Substitutions in a helical minibinder against a Caldivirga Rossmann fold protein

The site posed a problem of mixed chemistry: its helices presented nonpolar side chains close to arginines, while the adjoining loops carried several acidic residues. A binder had to cover the nonpolar surface without stranding charged groups away from water or an opposite charge. The target was a Rossmann fold nucleotide-binding protein-like protein from Caldivirga, possibly a single domain of it.

Target sequence: MQVAIAAHSGEYRDEHVKAVKDVIDGLTQCKPTILLGGYWGLMRVVADEAISRGLRVVLILPIENENIEAPKDAVIVRTGMEFRERSVVLVRSSDSLIAIGGAVGTIMEALLAYAMGKPTIVLKGTGFPTDRLELAFPDYVDDRRTSRILYVTNPREAGKLACISSGIQVKEQG

Starting binder sequence: NIRKEIYKGLAYIFLDFLKNTNNPEGKEILIEILEEFIEEMEEEDDEDYKEFARELREEVEKYQ

Predicted complex (target, then binder):
């Protein structure tokens, strides 16, 4: 079971660090492999917390940043792809995606997850541009309804929902 | 060449969302995303990207 976490690449505050810890705590129910697009900004906070909890972390790196210093316990995937294209590999490899908060890049990854039929969980109340998503797309991005976007305020519930949503997909195909 | 096709494919996904979304807030977000794609491609020293950016801009302007 693999959960992608889309998170802000820039500046963040202590409340975002707390939200990350609570999301990871919720994910310990299914102990997934955590997929991330890098090891900076809020993504670094996610990676460090996941590793401290004994979860496997896979960093799906773009060519612009493929030579970063990363934790010894993280698996490094050097895609050779540019920044935007790398997100295709990240999202495609996941069973579900959690957007913890961010700007355009995080929004794009959430919408890609929807387009690929992946369960997509968006944390609200973050103060990031991702907070606009619920007004924009309350349930579905378009009439095709390839999946559903779930909005939550409680970070721990975001993690729990990602675990449940990944399991439900498997049962429905069986 | 494959890189360029993947990048164009991503832009087409968001353009398709724009064409099929009725919510004004959704249109606004999608236009913002597409404008970032356009700007990124215009900044590339590559004529194929610049031509695609012009075509994409024409499509996006229909929704502004």
């Amino acid at each position: 079971m693999q959960v992608a976490i889309a998170a802000h690449s820039g500046e963040y505050r202590d409340e975002h660090v707390k939200a990350v810890k609570d999301v990871i705590d919720g994910l310990t129910q299914c102990k997934p492999t955590i997929l991330l697009g890098g090891y900076w900004g809020l993504m670094r906070v996610v990676a460090d917390e996941a590793i401290s909890r004994g979860l496997r972390v896979v960093l799906i790196l773009p060519i612009e940043n493929e030579n970063i210093e990363a934790p010894k316990d993280a698996v490094i995937v050097r895609t050779g792809m540019e920044f935007r294209e790398r997100s295709v590999v990240l999202v495609r490899s996941s069973d579900s995606l959690i957007a913890i908060g961010g700007a355009v890049g995080t929004i794009m990854e959430a919408l890609l997850a929807y387009a690929m039929g992946k369960p997509t969980i968006v944390l609200k109340g973050t103060g990031f541009p991702t907070d606009r998503l619920e007004l924009a797309f309350p349930d579905y991005v378009d009439d095709r309804r390839t999946s559903r976007i779930l909005y939550v305020t409680n970070p721990r519930e975001a993690g729990k929902l990602a675990c449940i949503s990944s399991g439900i997909q498997v049962k429905e195909q069986g | 060449n494959i890189r360029k096709e993947i990048y164009k494919g991503l832009a087409y996904i968001f353009l398709d969302f724009l064409k099929n979304t009725n919510n004004p807030e959704g249109k606004e977000i999608l236009i913002e995303i597409l404008e970032e794609f356009i700007e990124e491609m215009e900044e590339e020293d590559d004529e194929d990207y610049k031509e695609f950016a012009r075509e994409l801009r024409e499509e996006v302007e229909k929704y502004q």

The starting binder had 64 residues and met the target through two helices and the loop between them. Each design carried one substitution and was compared with the parent sequence, meaning the best design up to that point. All structures were computed, and every statement about binding rests on a prediction for the interface rather than a measurement.

With G26D, computed binding went down sharply. Binder G26, in helix 2, had only grazed target A136 and F137, and the aspartate design yielded no reliable pose. Its contacts therefore could not be read, but a carboxylate would plausibly be hard to fit and to solvate so near these nonpolar residues.

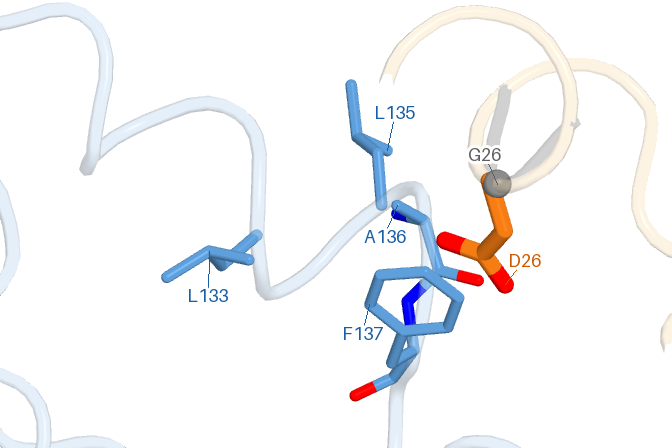
G26D is overlaid on the parent's pose near target L135, A136 and F137, with the old side chain gray, the new one orange and target residues blue. In every panel, a dashed line is a polar contact in that particular model; the text counts only contacts that most of the models share.

E25V left predicted binding about the same. In helix 2, valine packed against target L135 and A136 as glutamate had, although binder T21 lost its hydrogen bond to the backbone of target V141. This packing apparently required no charge, and the parent sequence was kept.

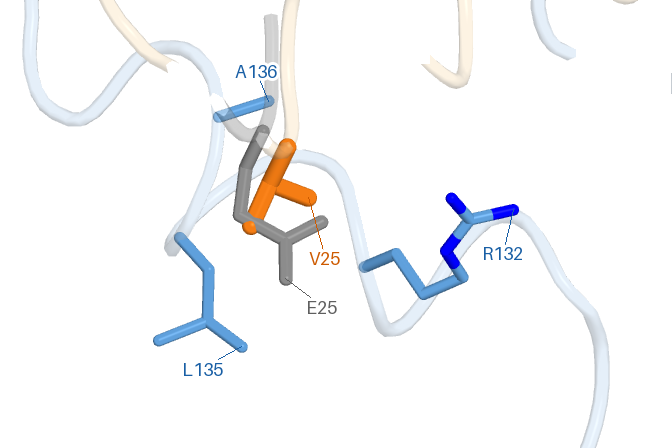
E25V is shown with target R132, L135 and A136.

E36P was expected to enhance affinity, and it became the parent sequence. The helix 2 glutamate had formed a salt bridge with target R84 and packed against V104, whereas proline only brushed R84. Elsewhere, binder Y7 exchanged packing on R84 for a hydrogen bond to it and gained contact with target E82, while binder E25 formed a salt bridge with target R132. Proline usually disrupts helices, so the benefit may have come from this wider adjustment rather than from the ring itself.

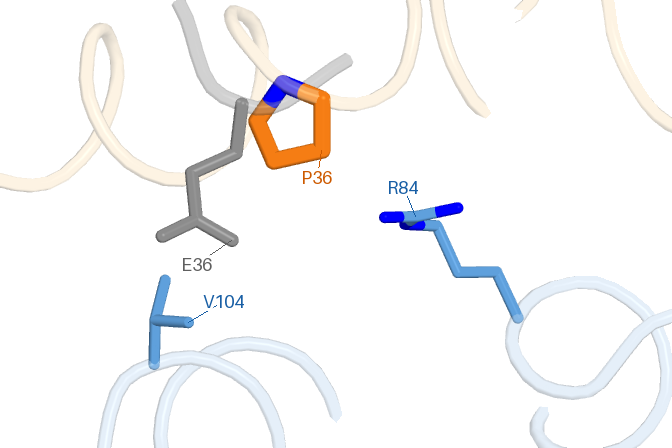
E36P is shown with target R84 and V104.

N20Q made little difference to computed binding and was not retained. Binder N20, in helix 1, had lain at the margin of target D142, and the longer glutamine formed a hydrogen bond with the backbone of target D143. Such a bond may add little where water can serve the same groups.

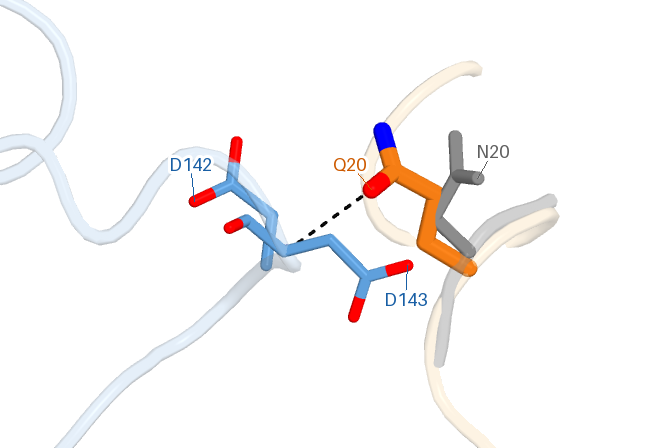
N20Q is shown with target D142 and D143.

The Y7N design scored level with the parent sequence, which stayed in place. In helix 1, tyrosine had packed against target E82 and E85 and hydrogen bonded to R84, while asparagine made a hydrogen bond to E85 instead. Binder R3 gained packing and a salt bridge with target E82, which may have offset the loss of the ring.

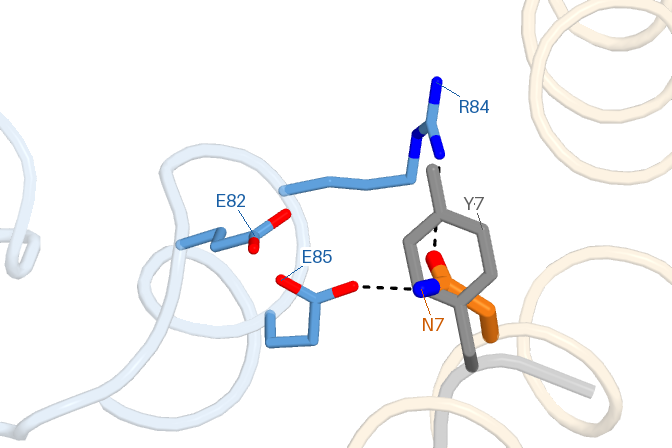
Y7N is shown with target E82, R84 and E85.

Predicted affinity was essentially unchanged by G26A, and glycine was kept. Alanine turned a glancing approach to target A136 and F137 into packing, and binder N23 gained a hydrogen bond to the A136 backbone. Together with the aspartate result, this suggested room for a methyl group but not for a larger, charged one.

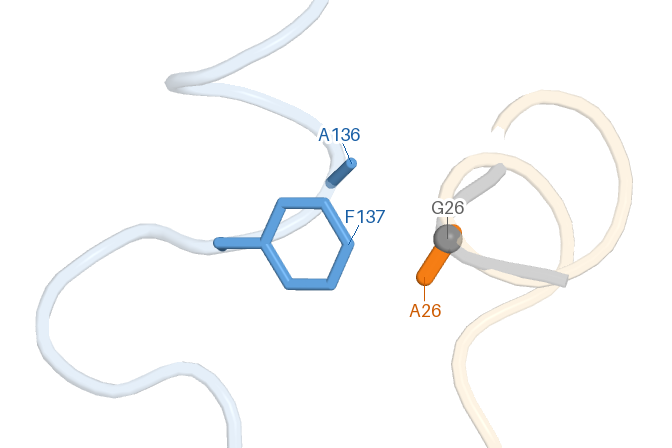
G26A is shown with target A136 and F137.

I33M gave a poorer predicted binder. Isoleucine in helix 2 had packed against target V104 and M108, and methionine kept both while also reaching L111. However, binder F37 lost contact with M108 and binder L10 with target E85. The longer, more flexible chain may have extended its own reach at the expense of the surrounding fit.

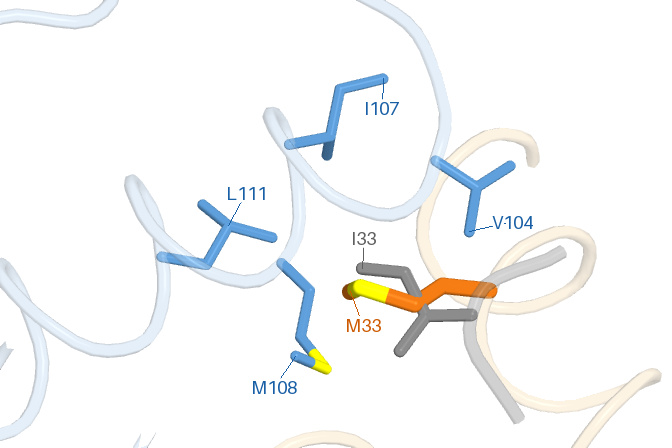
I33M is shown with target V104, I107, M108 and L111.

Computed binding went up with F37I, which was carried forward alongside E36P. The helix 2 phenylalanine had packed against target R84 and M108, whereas isoleucine made only marginal contact with R84. Binder Y7 gained packing on R84 and a hydrogen bond to target E82, and binder E40 lost both its salt bridge with R84 and an unfavorable approach to E82. Removing the bulky ring may have let these neighbors settle more favorably.

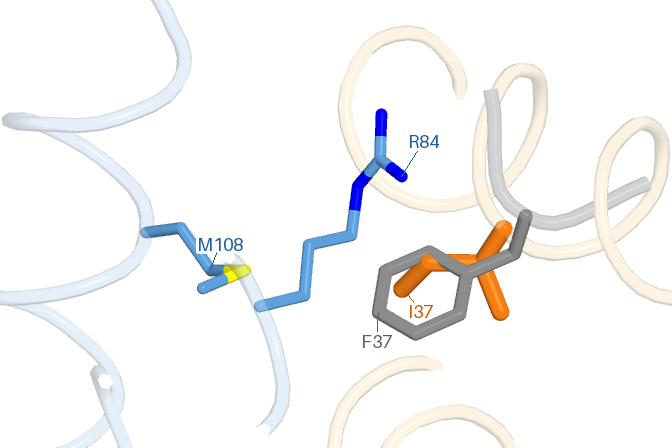
F37I is shown with target R84 and M108.

N20D scored about the same as the new parent sequence and was set aside. Binder N20 now formed a backbone-to-backbone hydrogen bond with target D143, while aspartate placed a like charge near that residue. The expected repulsion carried no evident cost, perhaps because water screened it.

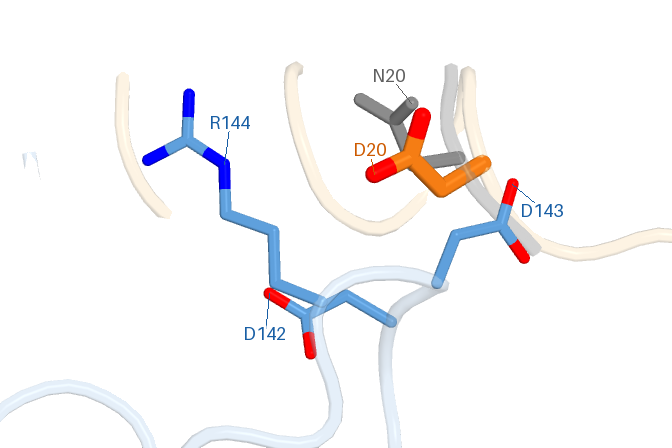
N20D is shown with target D142, D143 and R144.

F14L was expected to reduce affinity. Binder F14, in helix 1, had covered target M108, L111 and L112, but leucine held no consistent contact with the target. New packing by binder L10 on M108 and binder F17 on L111 did not make up the difference. Nonpolar character alone seemed insufficient without the reach and breadth of the ring.

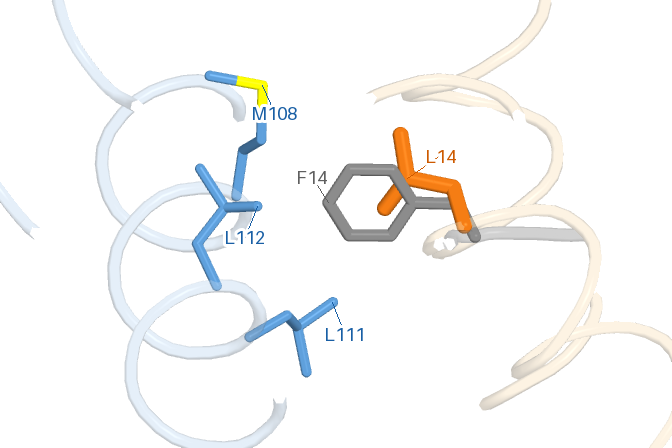
F14L is shown with target M108, L111 and L112.

The E40L design scored below the parent sequence. Glutamate in helix 2 had by then only skirted target R84, and leucine packed against target E82 instead. Binder Y7 lost both its hydrogen bond and its packing with R84. A nonpolar group probably suited this charged patch poorly, and the penalty may have arisen partly through Y7.

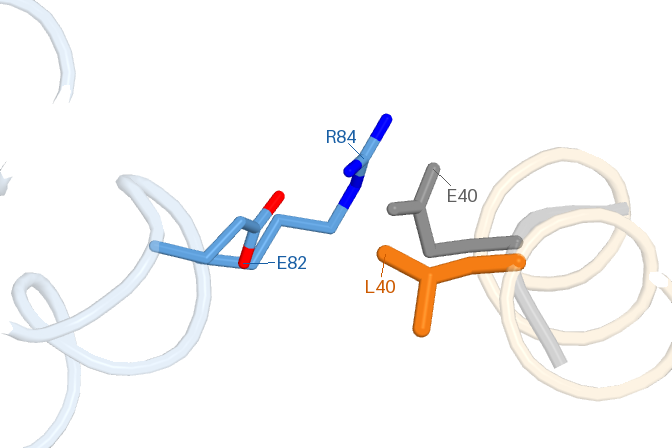
E40L is shown with target E82 and R84.

F14V produced a far poorer predicted binder. In place of the ring's packing on target M108, L111 and L112, valine scarcely reached L111, and the pose shifted. Binder Y7, L10 and F17 lost packing on target E85, V88 and A115, respectively, although binder R3 and I6 found new contacts. The larger penalty than with leucine was consistent with a shorter side chain leaving more of the nonpolar patch unfilled.

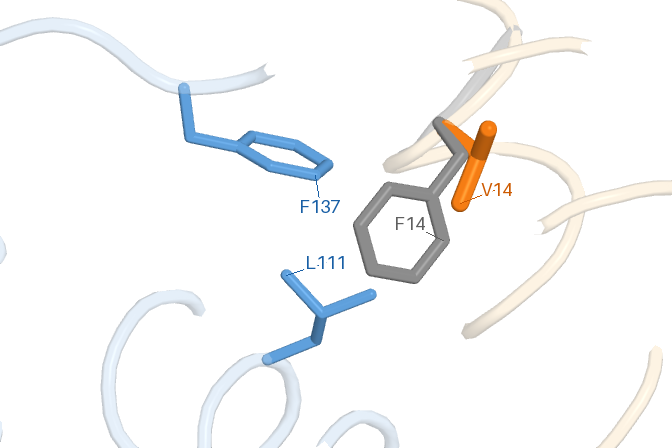
F14V is shown with target L111 and F137, with the old binder overlaid on the new pose.

Computed binding went down with I33E. Binder I33 packed against target M108 in this parent sequence, while glutamate contacted V104, I107 and M108. The wider contact placed a charge among nonpolar residues, probably at a cost in lost hydration. As methionine had also fared worse, the compact, branched shape of isoleucine appeared to matter in addition to its lack of charge.

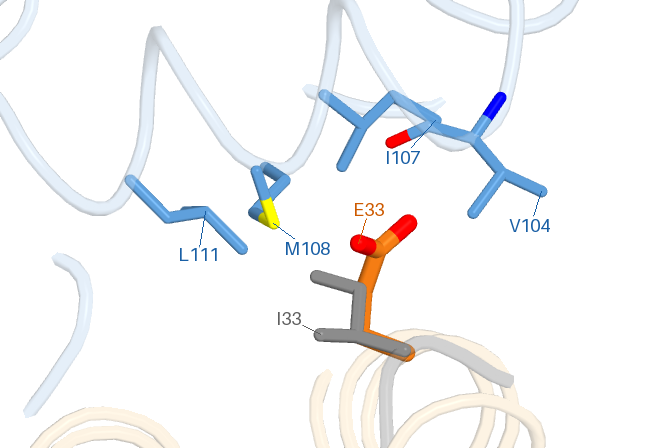
I33E is shown with target V104, I107, M108 and L111.

N22G had no appreciable effect on predicted affinity and was not adopted. The asparagine, in the binder's loop, had made only slight contact with target D143, and glycine made none that persisted. This side chain seemed to contribute little to the interface.

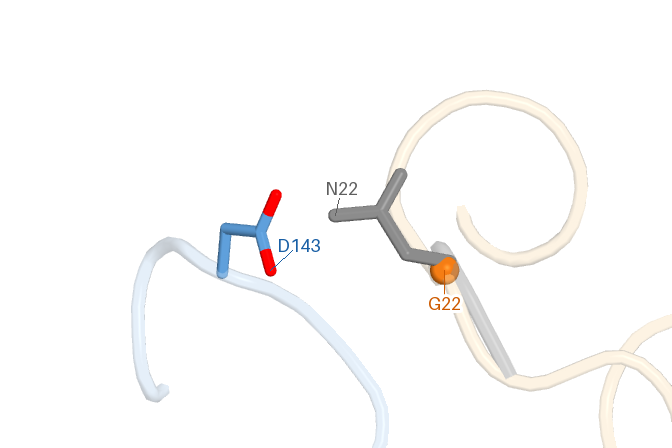
N22G is shown with target D143.

I13L also scored on a par with the parent sequence. Isoleucine in helix 1 had lain just within reach of target L112 and A115, and leucine packed against A115. Binder I37 gained packing on target R84, but binder L10 lost it on L112. These changes may have balanced out, and isoleucine was kept.

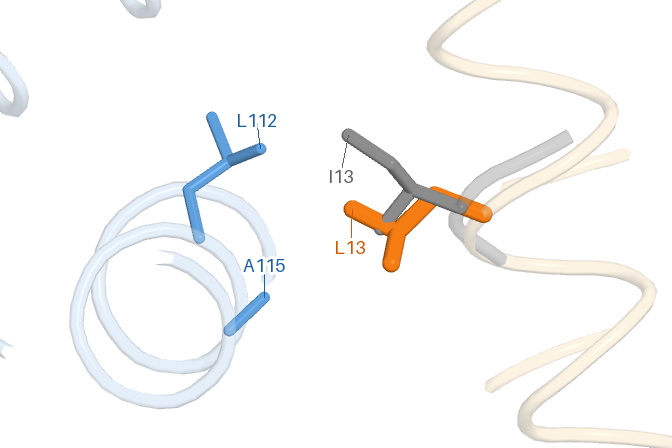
I13L is shown with target L112 and A115.

With D16L, the design was a poorer predicted binder. Aspartate in helix 1 had formed a salt bridge with target R144, which leucine only grazed. Binder F17 and I37 gained some packing, but binder E40 again approached the like charge of target E82. The loss of the charge pair with R144 was the simplest explanation for the decline.

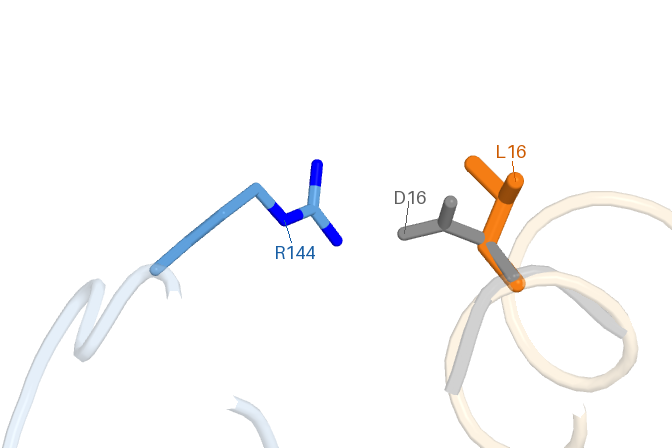
D16L is shown with target R144.

E25V, made this time on the sequence containing E36P and F37I, again left computed binding roughly unchanged and was not retained. Valine kept the packing on target A136 but gave up contact with L135 and the salt bridge with R132. That charge pair appeared dispensable, possibly because binder E32 also paired with R132.

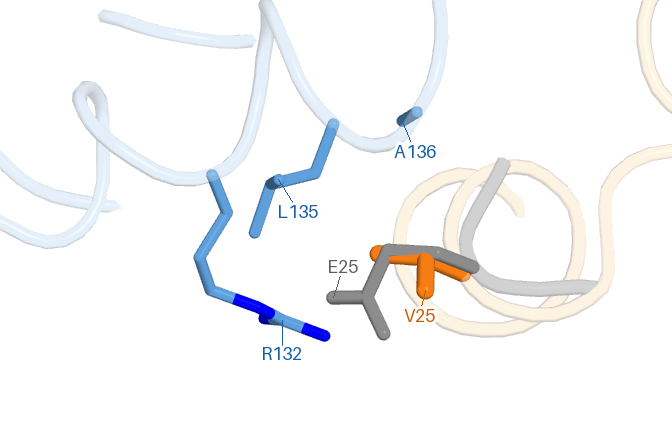
E25V is shown with target R132, L135 and A136.

R3Y was expected neither to enhance nor to reduce affinity, so the parent sequence stood. Arginine in helix 1 had packed against target E85 and formed a salt bridge with it. Tyrosine instead hydrogen bonded to the backbone of target T79 and packed against G80 and M81, while binder Y7 lost its hydrogen bond to target E82. The two sets of contacts seemed to be of similar value.

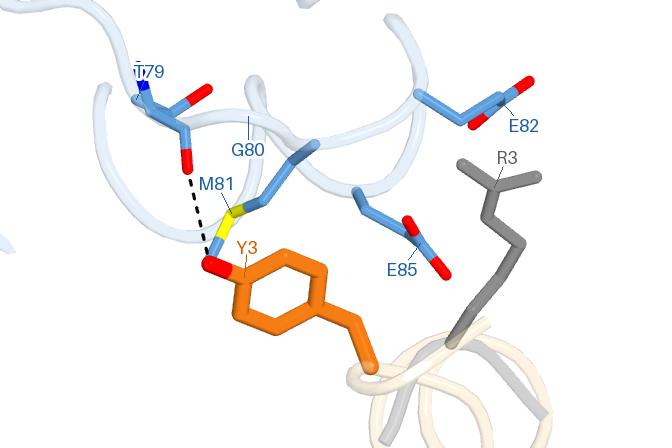
R3Y is shown with target T79, G80, M81, E82 and E85.

The best design overall combined E36P and F37I. It was a far better predicted binder than the starting sequence, and its interface was modelled with confidence.

Final binder sequence: NIRKEIYKGLAYIFLDFLKNTNNPEGKEILIEILEPIIEEMEEEDDEDYKEFARELREEVEKYQ

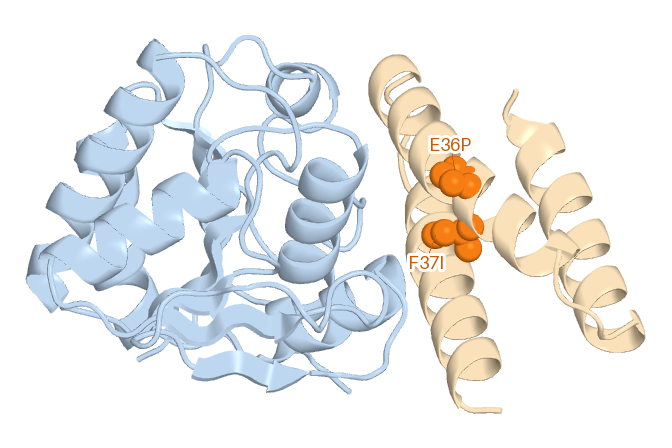
The final complex is shown with the target pale blue, the binder pale orange and the side chains of E36P and F37I as orange spheres.

Taken together, the predictions favored a closely fitted nonpolar center: a large aromatic ring at binder position 14 over target M108, L111 and L112, and isoleucine at position 33 against M108. Binder L10, F17 and L30 added packing on target V88, Y114 and F137, respectively, but were not varied. Position 26 suited glycine or alanine. Among the polar contacts, the predictions favored an acid at position 16 facing target R144 and glutamate over leucine at position 40. Near target R84, they preferred proline at 36 and isoleucine at 37, even though both made less direct contact than the residues they replaced. Binder positions 3, 7, 13, 20, 22 and 25 tolerated the alternatives tried. The changes to avoid, on these predictions, were a smaller aliphatic side chain at 14, an acid at 26 or 33, methionine at 33, and leucine in place of the acid at 16 or 40.